# Changing a minibinder against MazG, side chain by side chain

The target was a Rhodobacterales protein containing the putative catalytic core domain of the NTP pyrophosphohydrolase MazG. The site was a helical surface and an adjoining loop, and the binder was a 92-residue minibinder. All structures and binding outcomes were computed with a model, not measured.

Target sequence: MRSVDELSDVSQQVSDIYASRFGIERDAVWHMAKLSEELGELQAAYLKLNGQGRTEASADALRGALEDEVADVFAQILLFARWQQIDIPEAVMRKWGQYLK

Starting binder: DKKREAYNSEIGAIKGISVYARAWEGSEEALAFIREAADRLLKLAQAVKDANNPDYPDIVILVKAELLALADLAAKEGNFEIRDQMMKAKNN

Co-folded model of the target and the binder:
Amino acid sequence: MRSVDELSDVSQQVSDIYASRFGIERDAVWHMAKLSEELGELQAAYLKLNGQGRTEASADALRGALEDEVADVFAQILLFARWQQIDIPEAVMRKWGQYLK
Amino acid sequence: DKKREAYNSEIGAIKGISVYARAWEGSEEALAFIREAADRLLKLAQAVKDANNPDYPDIVILVKAELLALADLAAKEGNFEIRDQMMKAKNN
């Protein structure tokens, strides 16, 4: 089972490669745009799977696409959290974990 | 603060329209959704700029981020005129 830290490291390494290759400045505007874009892609993938979009893909391909968009959204959240020095496990346990008493 | 809520509501609506454009990619409907989102976003960007309210730097950032996101979407659909309009507004 991969940890949040391991996935954060992978996401950062891939993002560093893209940022170097394409001259991307990962400032506040970039982070907000990527979060918006990837969430939109996730939502669109779900709509396509539910018959509320345009696609020529098979059901299996649509499922794979949805999984990919979930991964993309999560990777962008990991990048944002790292940029803002947020400890995701701690924040989740503090905010959500309080309701498991 | 009603003005901030109105800005955030409009940003949310533009995001929603963009989701439908993505879901209907490659169609005339997608282009129509992109045109509507772009129209609303340009009006919002101008309104935020004209207000020039120092209490709303967060709204400025969110509007610029949405301009960039919609530019990317427009380019993916082949509408480079809208992509250029979004980027011009973002850099203004």

The target's site ran from a hydrophobic patch (A28, V29, M32, A33), past S36 and the acidic E37 and E41, to A44, L47, K48 and the Q52–R54 loop. Binder helix 3 lay along the first half, while helix 1 and the following loop covered the second. Each candidate was made from, and compared with, the best design so far, called the parent sequence.

## 1. V19Y/R22T

Against the parent sequence, V19Y/R22T likely lost on predicted binding. In helix 1, V19 had rested against target Q43, and R22 had formed a salt bridge with target E41. Threonine cannot replace that charge, but the candidate could not be placed reliably, so the cause remained uncertain.

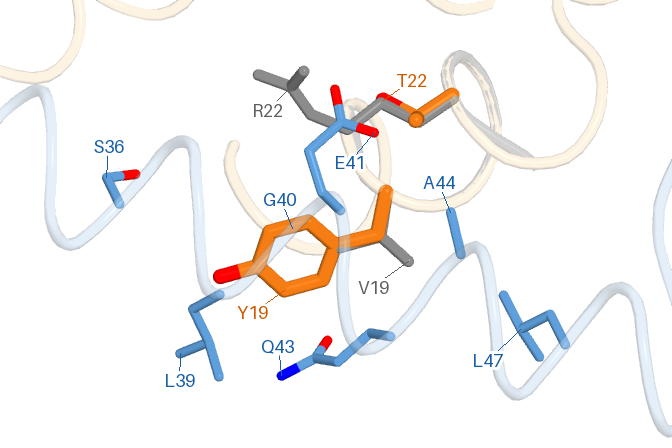
R22T and V19Y are shown with old side chains gray, new ones orange and target residues, including E41 and Q43, blue. These views use one predicted model apiece and draw its polar contacts as dashes; the text goes by what most predictions agree on, which may be fewer bonds.

## 2. R22K/A69P

Checked in silico, R22K/A69P looked like a wash. Lysine preserved the bridge to target E41, and proline in helix 3 touched target A33 as well as E37. Binder K15, L68 and K76 lost contacts, possibly offsetting any gain. The parent sequence stayed.

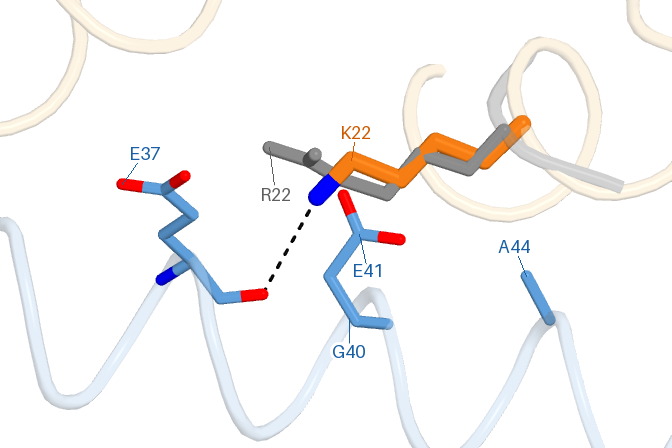
R22K is shown with target E37, G40, E41 and A44.

## 3. S27Q/A65V

With S27Q/A65V, predicted binding went down. Binder loop residue S27 had only grazed target R54, whereas A65 in helix 3 sat against target M32 and A33. Branched valine may have crowded that spot, though no dependable structure emerged to show it.

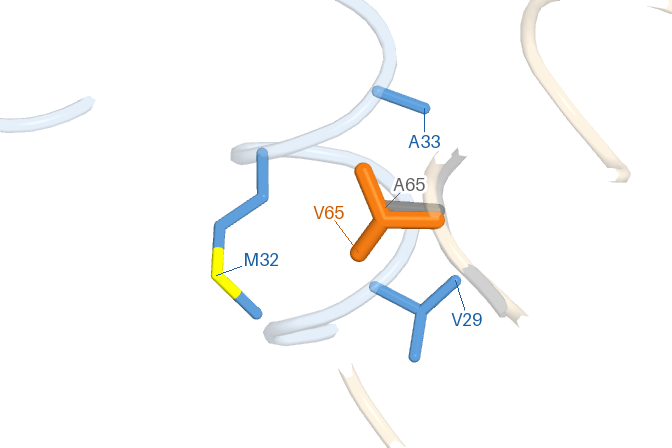
A65V is shown with target V29, M32 and A33.

## 4. A23N

For this binder, A23N was predicted to hinder binding. A23 in helix 1 had nestled against target A44 and L47, its backbone hydrogen-bonded to that of target R54. The new binding geometry was unresolved, but a larger, polar side chain plausibly suited this hydrophobic spot poorly.

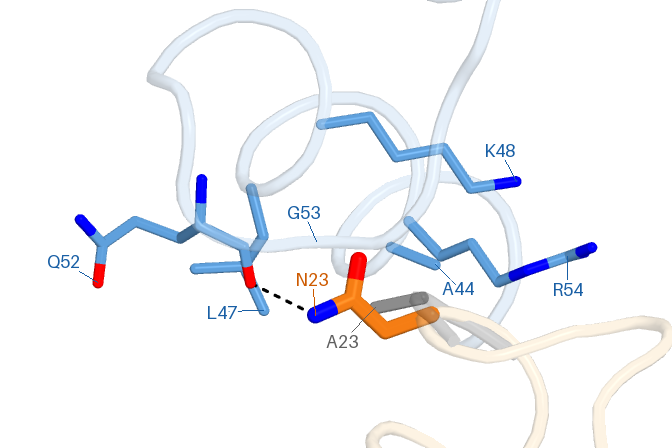
A23N is shown with target A44, L47 and R54.

## 5. L68P/K76E

Modelled binding deteriorated after L68P/K76E. In helix 3, L68 had contacted target A33, and K76 had paired with target E41. No reliable complex emerged. Proline may have disturbed the helix, or glutamate may have repelled E41.

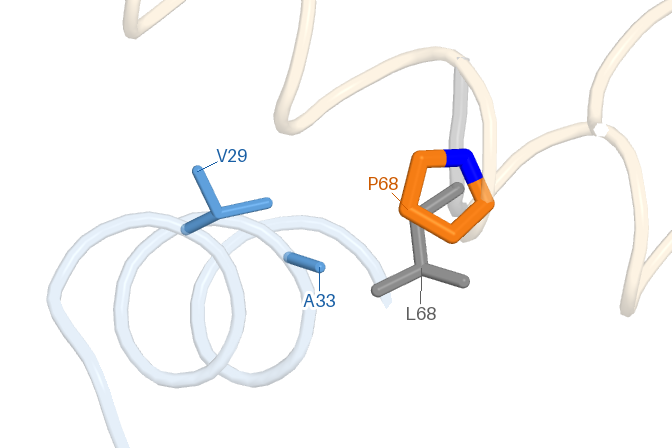
L68P, laid onto the earlier design's pose, is shown with target V29 and A33.

## 6. G26L/A69I

The predicted direction for G26L/A69I was downward. Binder G26 had skimmed target R54, and A69 had leaned on target E37. Losing a flexible loop glycine or adding bulk to helix 3 could each have hurt, and the model found no convincing placement.

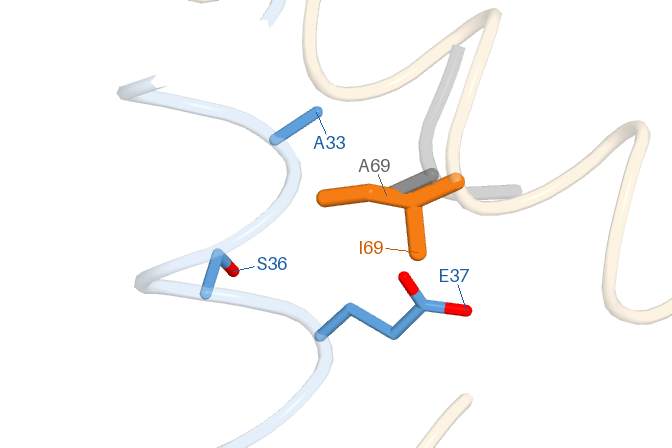
A69I is shown with target A33, S36 and E37.

## 7. R22E/D72T

R22E/D72T likely lost to the parent sequence on computed binding. Threonine removed a helix 3 acid from beside target E37, but glutamate put a negative charge where R22 had paired with target E41. That reversal was the likelier culprit, although the new contacts could not be established.

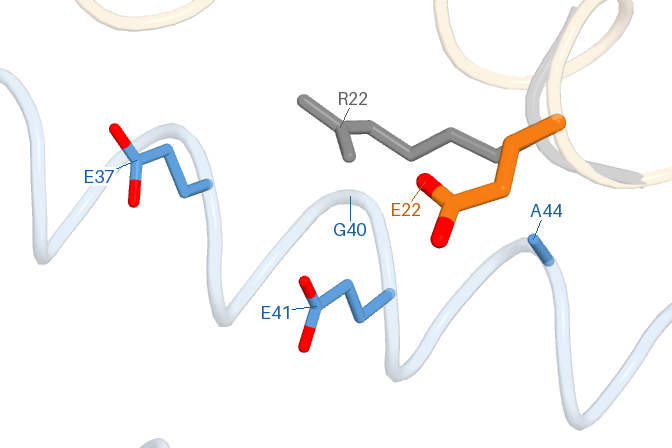
R22E is shown with target E37, G40, E41 and A44.

## 8. A69V/D72Y

In silico, A69V/D72Y looked like a large upgrade. Valine reached target A33 while keeping alanine's contact with E37. Tyrosine only brushed E37, so any benefit probably came from removing aspartate's repulsion.

Elsewhere in helix 3, I61 gained contacts with target A28 and V29, and L62 with M32, while binder K15 lost its hydrogen bond to target S36. Neither change could be credited alone, and both entered the parent sequence.

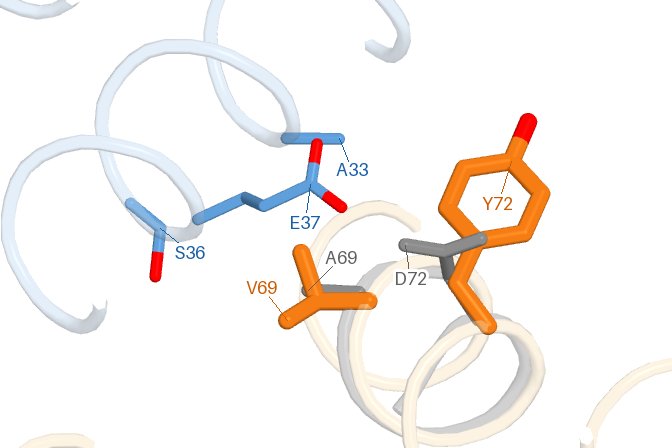
A69V and D72Y are shown with target A33, S36 and E37.

## 9. P57A

With P57A, predicted binding went up. Neither residue at this early helix 3 position touched the target consistently, so contacts did not explain the gain. Alanine may have favored a more suitable helix geometry. The change was carried forward.

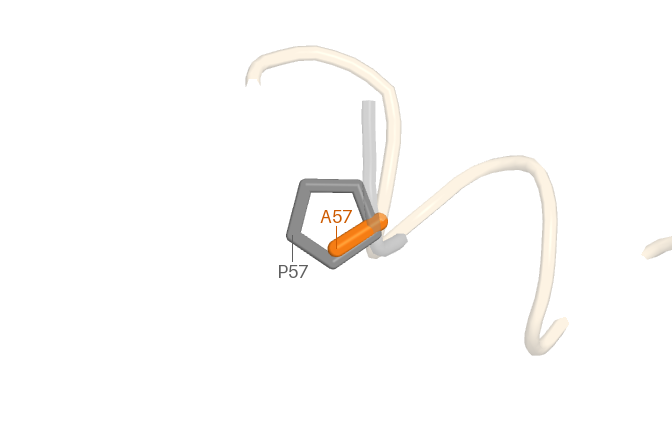
P57A is shown, with no target residue close enough to draw.

## 10. I61E/K76Q

I61E/K76Q was predicted to hinder binding severely. I61 had covered target A28 and V29, whereas glutamate hardly met the hydrophobic patch, where a charge would be costly to bury. Glutamine also gave up K76's bridge to target E41. A contact gained between binder Y20 and target L47 did not compensate.

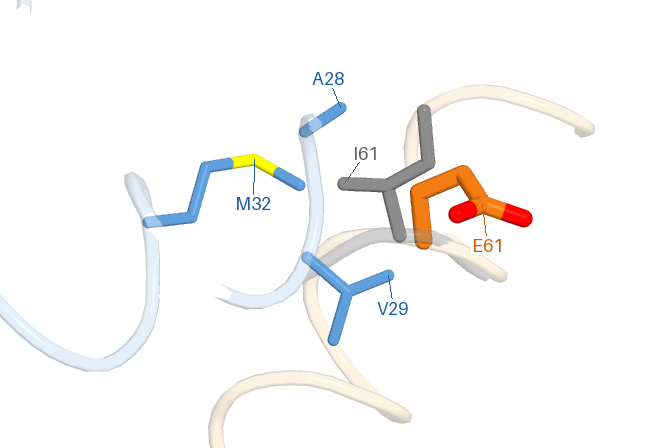
I61E is shown with target A28, V29 and M32.

## 11. A23M/K90F

Computed binding deteriorated sharply after A23M/K90F. Methionine kept alanine's contacts and added target Q52 and G53. In helix 4, phenylalanine settled against target V29, which lysine had scarcely reached. These added contacts did not explain the loss, though crowding at binder position 23 was one possibility.

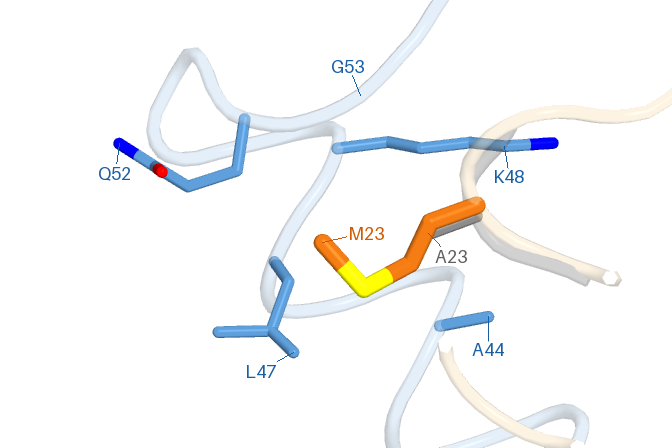
A23M is shown with target A44, L47, Q52 and G53.

## 12. K15S/E25P

For K15S/E25P, the prediction pointed steeply downward. Serine in helix 1, like the lysine before it, only grazed target S36. Proline in the loop still touched target K48 and kept the backbone hydrogen bond to R54, but lost E25's salt bridge to K48. That loss, or a stiffer loop, may have been responsible.

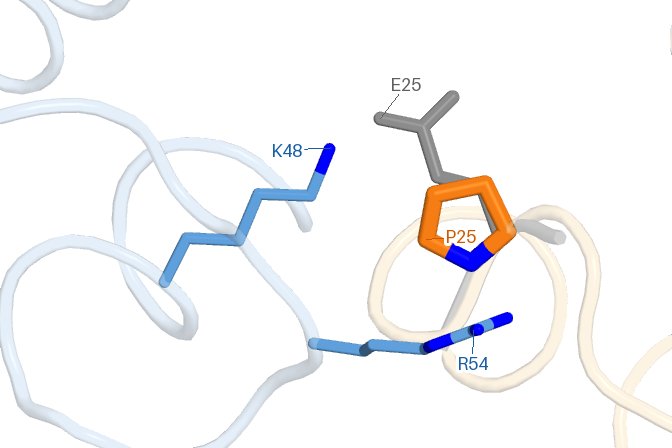
E25P is shown with target K48 and R54.

## 13. S18M/Y72N

Against the parent sequence, S18M/Y72N likely won on predicted binding. Asparagine replaced tyrosine's glancing contact with a hydrogen bond to target E37, a natural job for a neutral donor, while binder K76 lost its bridge to target E41. Position 18 in helix 1 made no lasting contact before or after, though methionine could have stabilized the helix. Both changes were kept.

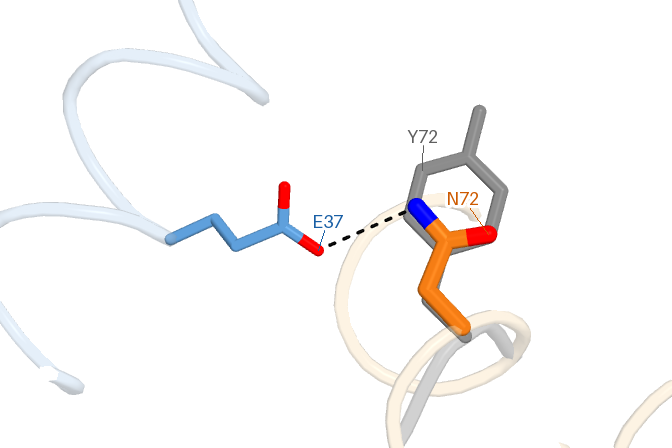
Y72N is shown with target E37.

## 14. A23N/G26Q

Checked in silico, A23N/G26Q looked like a major downgrade. Asparagine lost alanine's contact with target A44, and binder W24 let go of target Q52, although glutamine gained a backbone hydrogen bond to target R54. Having lost alone in candidate 4, A23N was the main suspect.

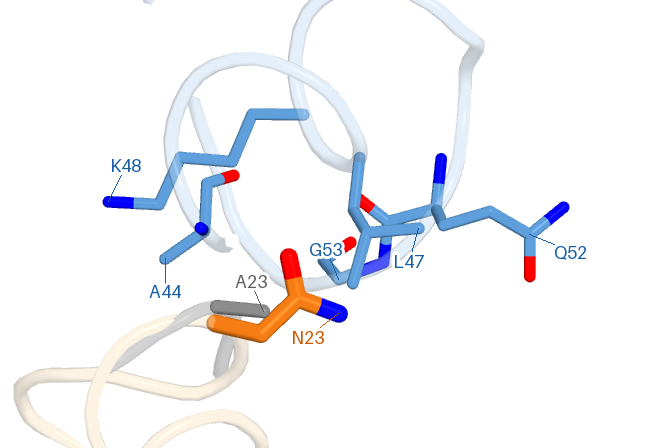
A23N is shown with target A44, L47 and Q52.

## 15. V63L

With V63L, predicted binding stayed put. Neither side chain at this helix 3 position engaged the target steadily, consistent with a conservative swap outside the interface. The parent sequence kept valine.

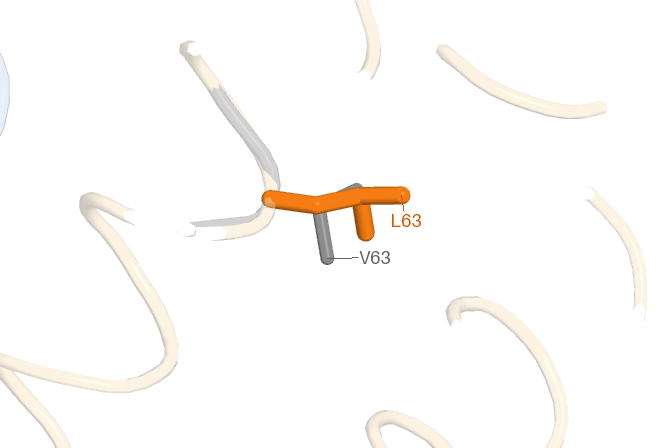
V63L is shown, with no target residue near enough to include.

## 16. K15S/V19Y

In the model, K15S/V19Y hindered binding. Position 15 remained at the fringe of target S36, while tyrosine kept valine's contact with target Q43 and added G40 and L47. The contacts offered no clear cause, and each change had also appeared in an earlier losing pair.

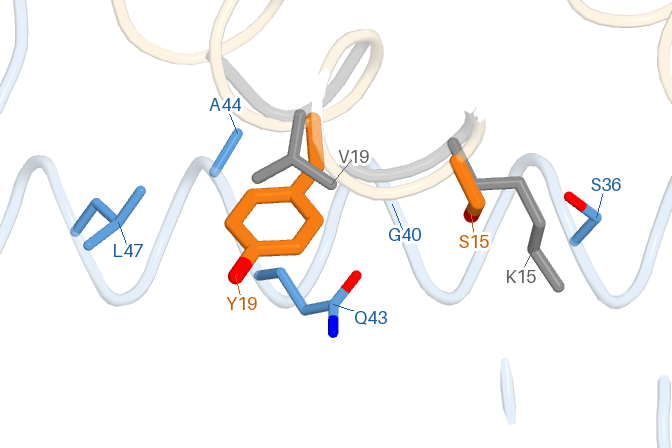
V19Y and K15S are shown with target S36, G40, Q43 and L47.

## 17. S27E

Predicted binding deteriorated after S27E. Glutamate turned the binder loop's faint contact with target R54 into a salt bridge, but binder W24 lost its contact with target Q52. The new charge pair may have come at the expense of the fit around the target's loop.

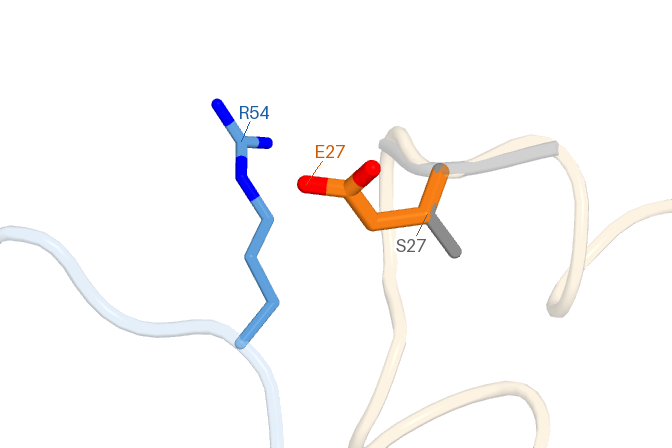
S27E is shown with target R54.

## 18. I61L/L68P

The computed direction for I61L/L68P was downward. Leucine at 61 retained target A28 and V29 and added M32, which binder L62 lost. Proline at 68 gave up most of the contact with target A33. L68P had now figured in two losses, consistent with a disturbed helix 3, though it was never tested alone.

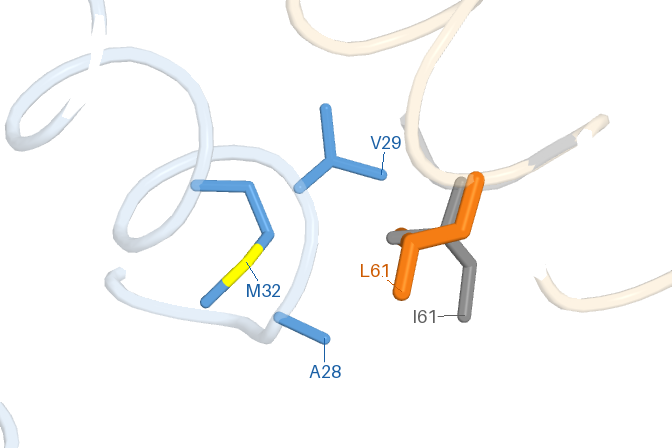
I61L is shown with target A28, V29 and M32.

## 19. K15N/A45V

K15N/A45V likely tied with the parent sequence on predicted binding. Asparagine formed a hydrogen bond to target S36, which lysine had only brushed, and position 45 in helix 2 stayed out of steady contact. The extra bond brought no evident net gain, and neither change was kept.

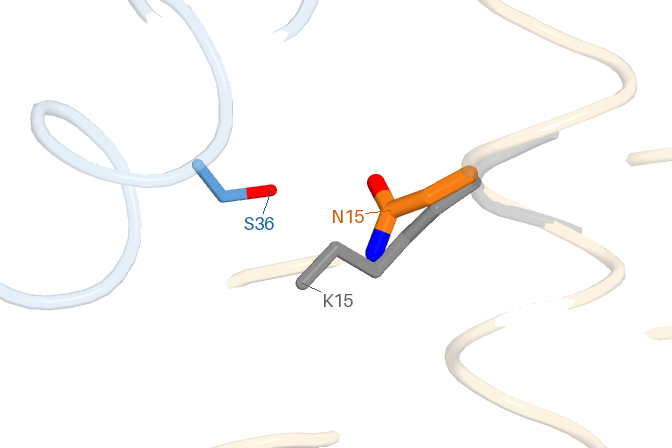
K15N is shown with target S36.

## The best design

Candidate 13 was the best overall, carrying S18M/P57A/A69V/D72N relative to the start. Its predicted binding was far better than the starting binder's, and its interface was modelled with confidence.

Final binder: DKKREAYNSEIGAIKGIMVYARAWEGSEEALAFIREAADRLLKLAQAVKDANNPDYADIVILVKAELLVLANLAAKEGNFEIRDQMMKAKNN

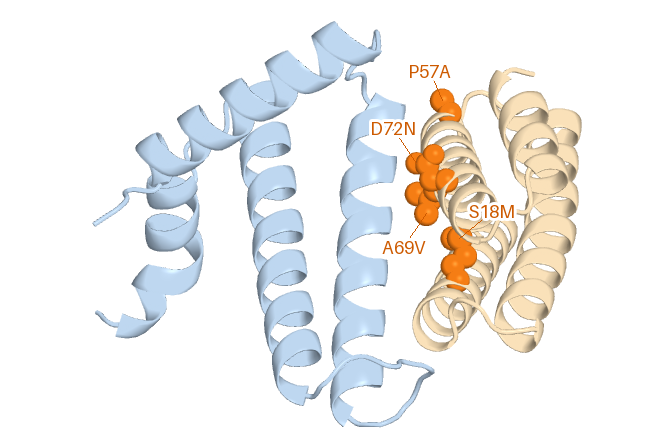
The final complex is shown with the target pale blue, the binder pale orange and side chains that differ from the start as orange spheres.

## What this target wants

Along binder helix 3, the predictions favored nonpolar side chains over the target's A28–A33 patch: I61, L62, a small A65, L68 and V69. Binder K64 also lay against target V29, and E66 hydrogen-bonded to target S36. Opposite target E37, the best design had a neutral hydrogen-bond donor, N72, in place of an acid. Away from the interface, alanine was favored over proline at 57.

Along helix 1 and its loop, the predictions favored keeping V19 against target Q43, a positive charge at 22 for target E41, and a small alanine at 23 against target A44 and L47. Binder W24 lay along the target's loop, and the acidic E25 paired with target K48.

The predictions disfavored larger residues at binder position 23 and glutamate at 27. On the weaker evidence of paired changes, they also argued against acids at 22 or 61, proline at 25 or 68, and tyrosine at 19. Several candidates gained contacts and still lost, so a new contact was no assurance of better predicted binding.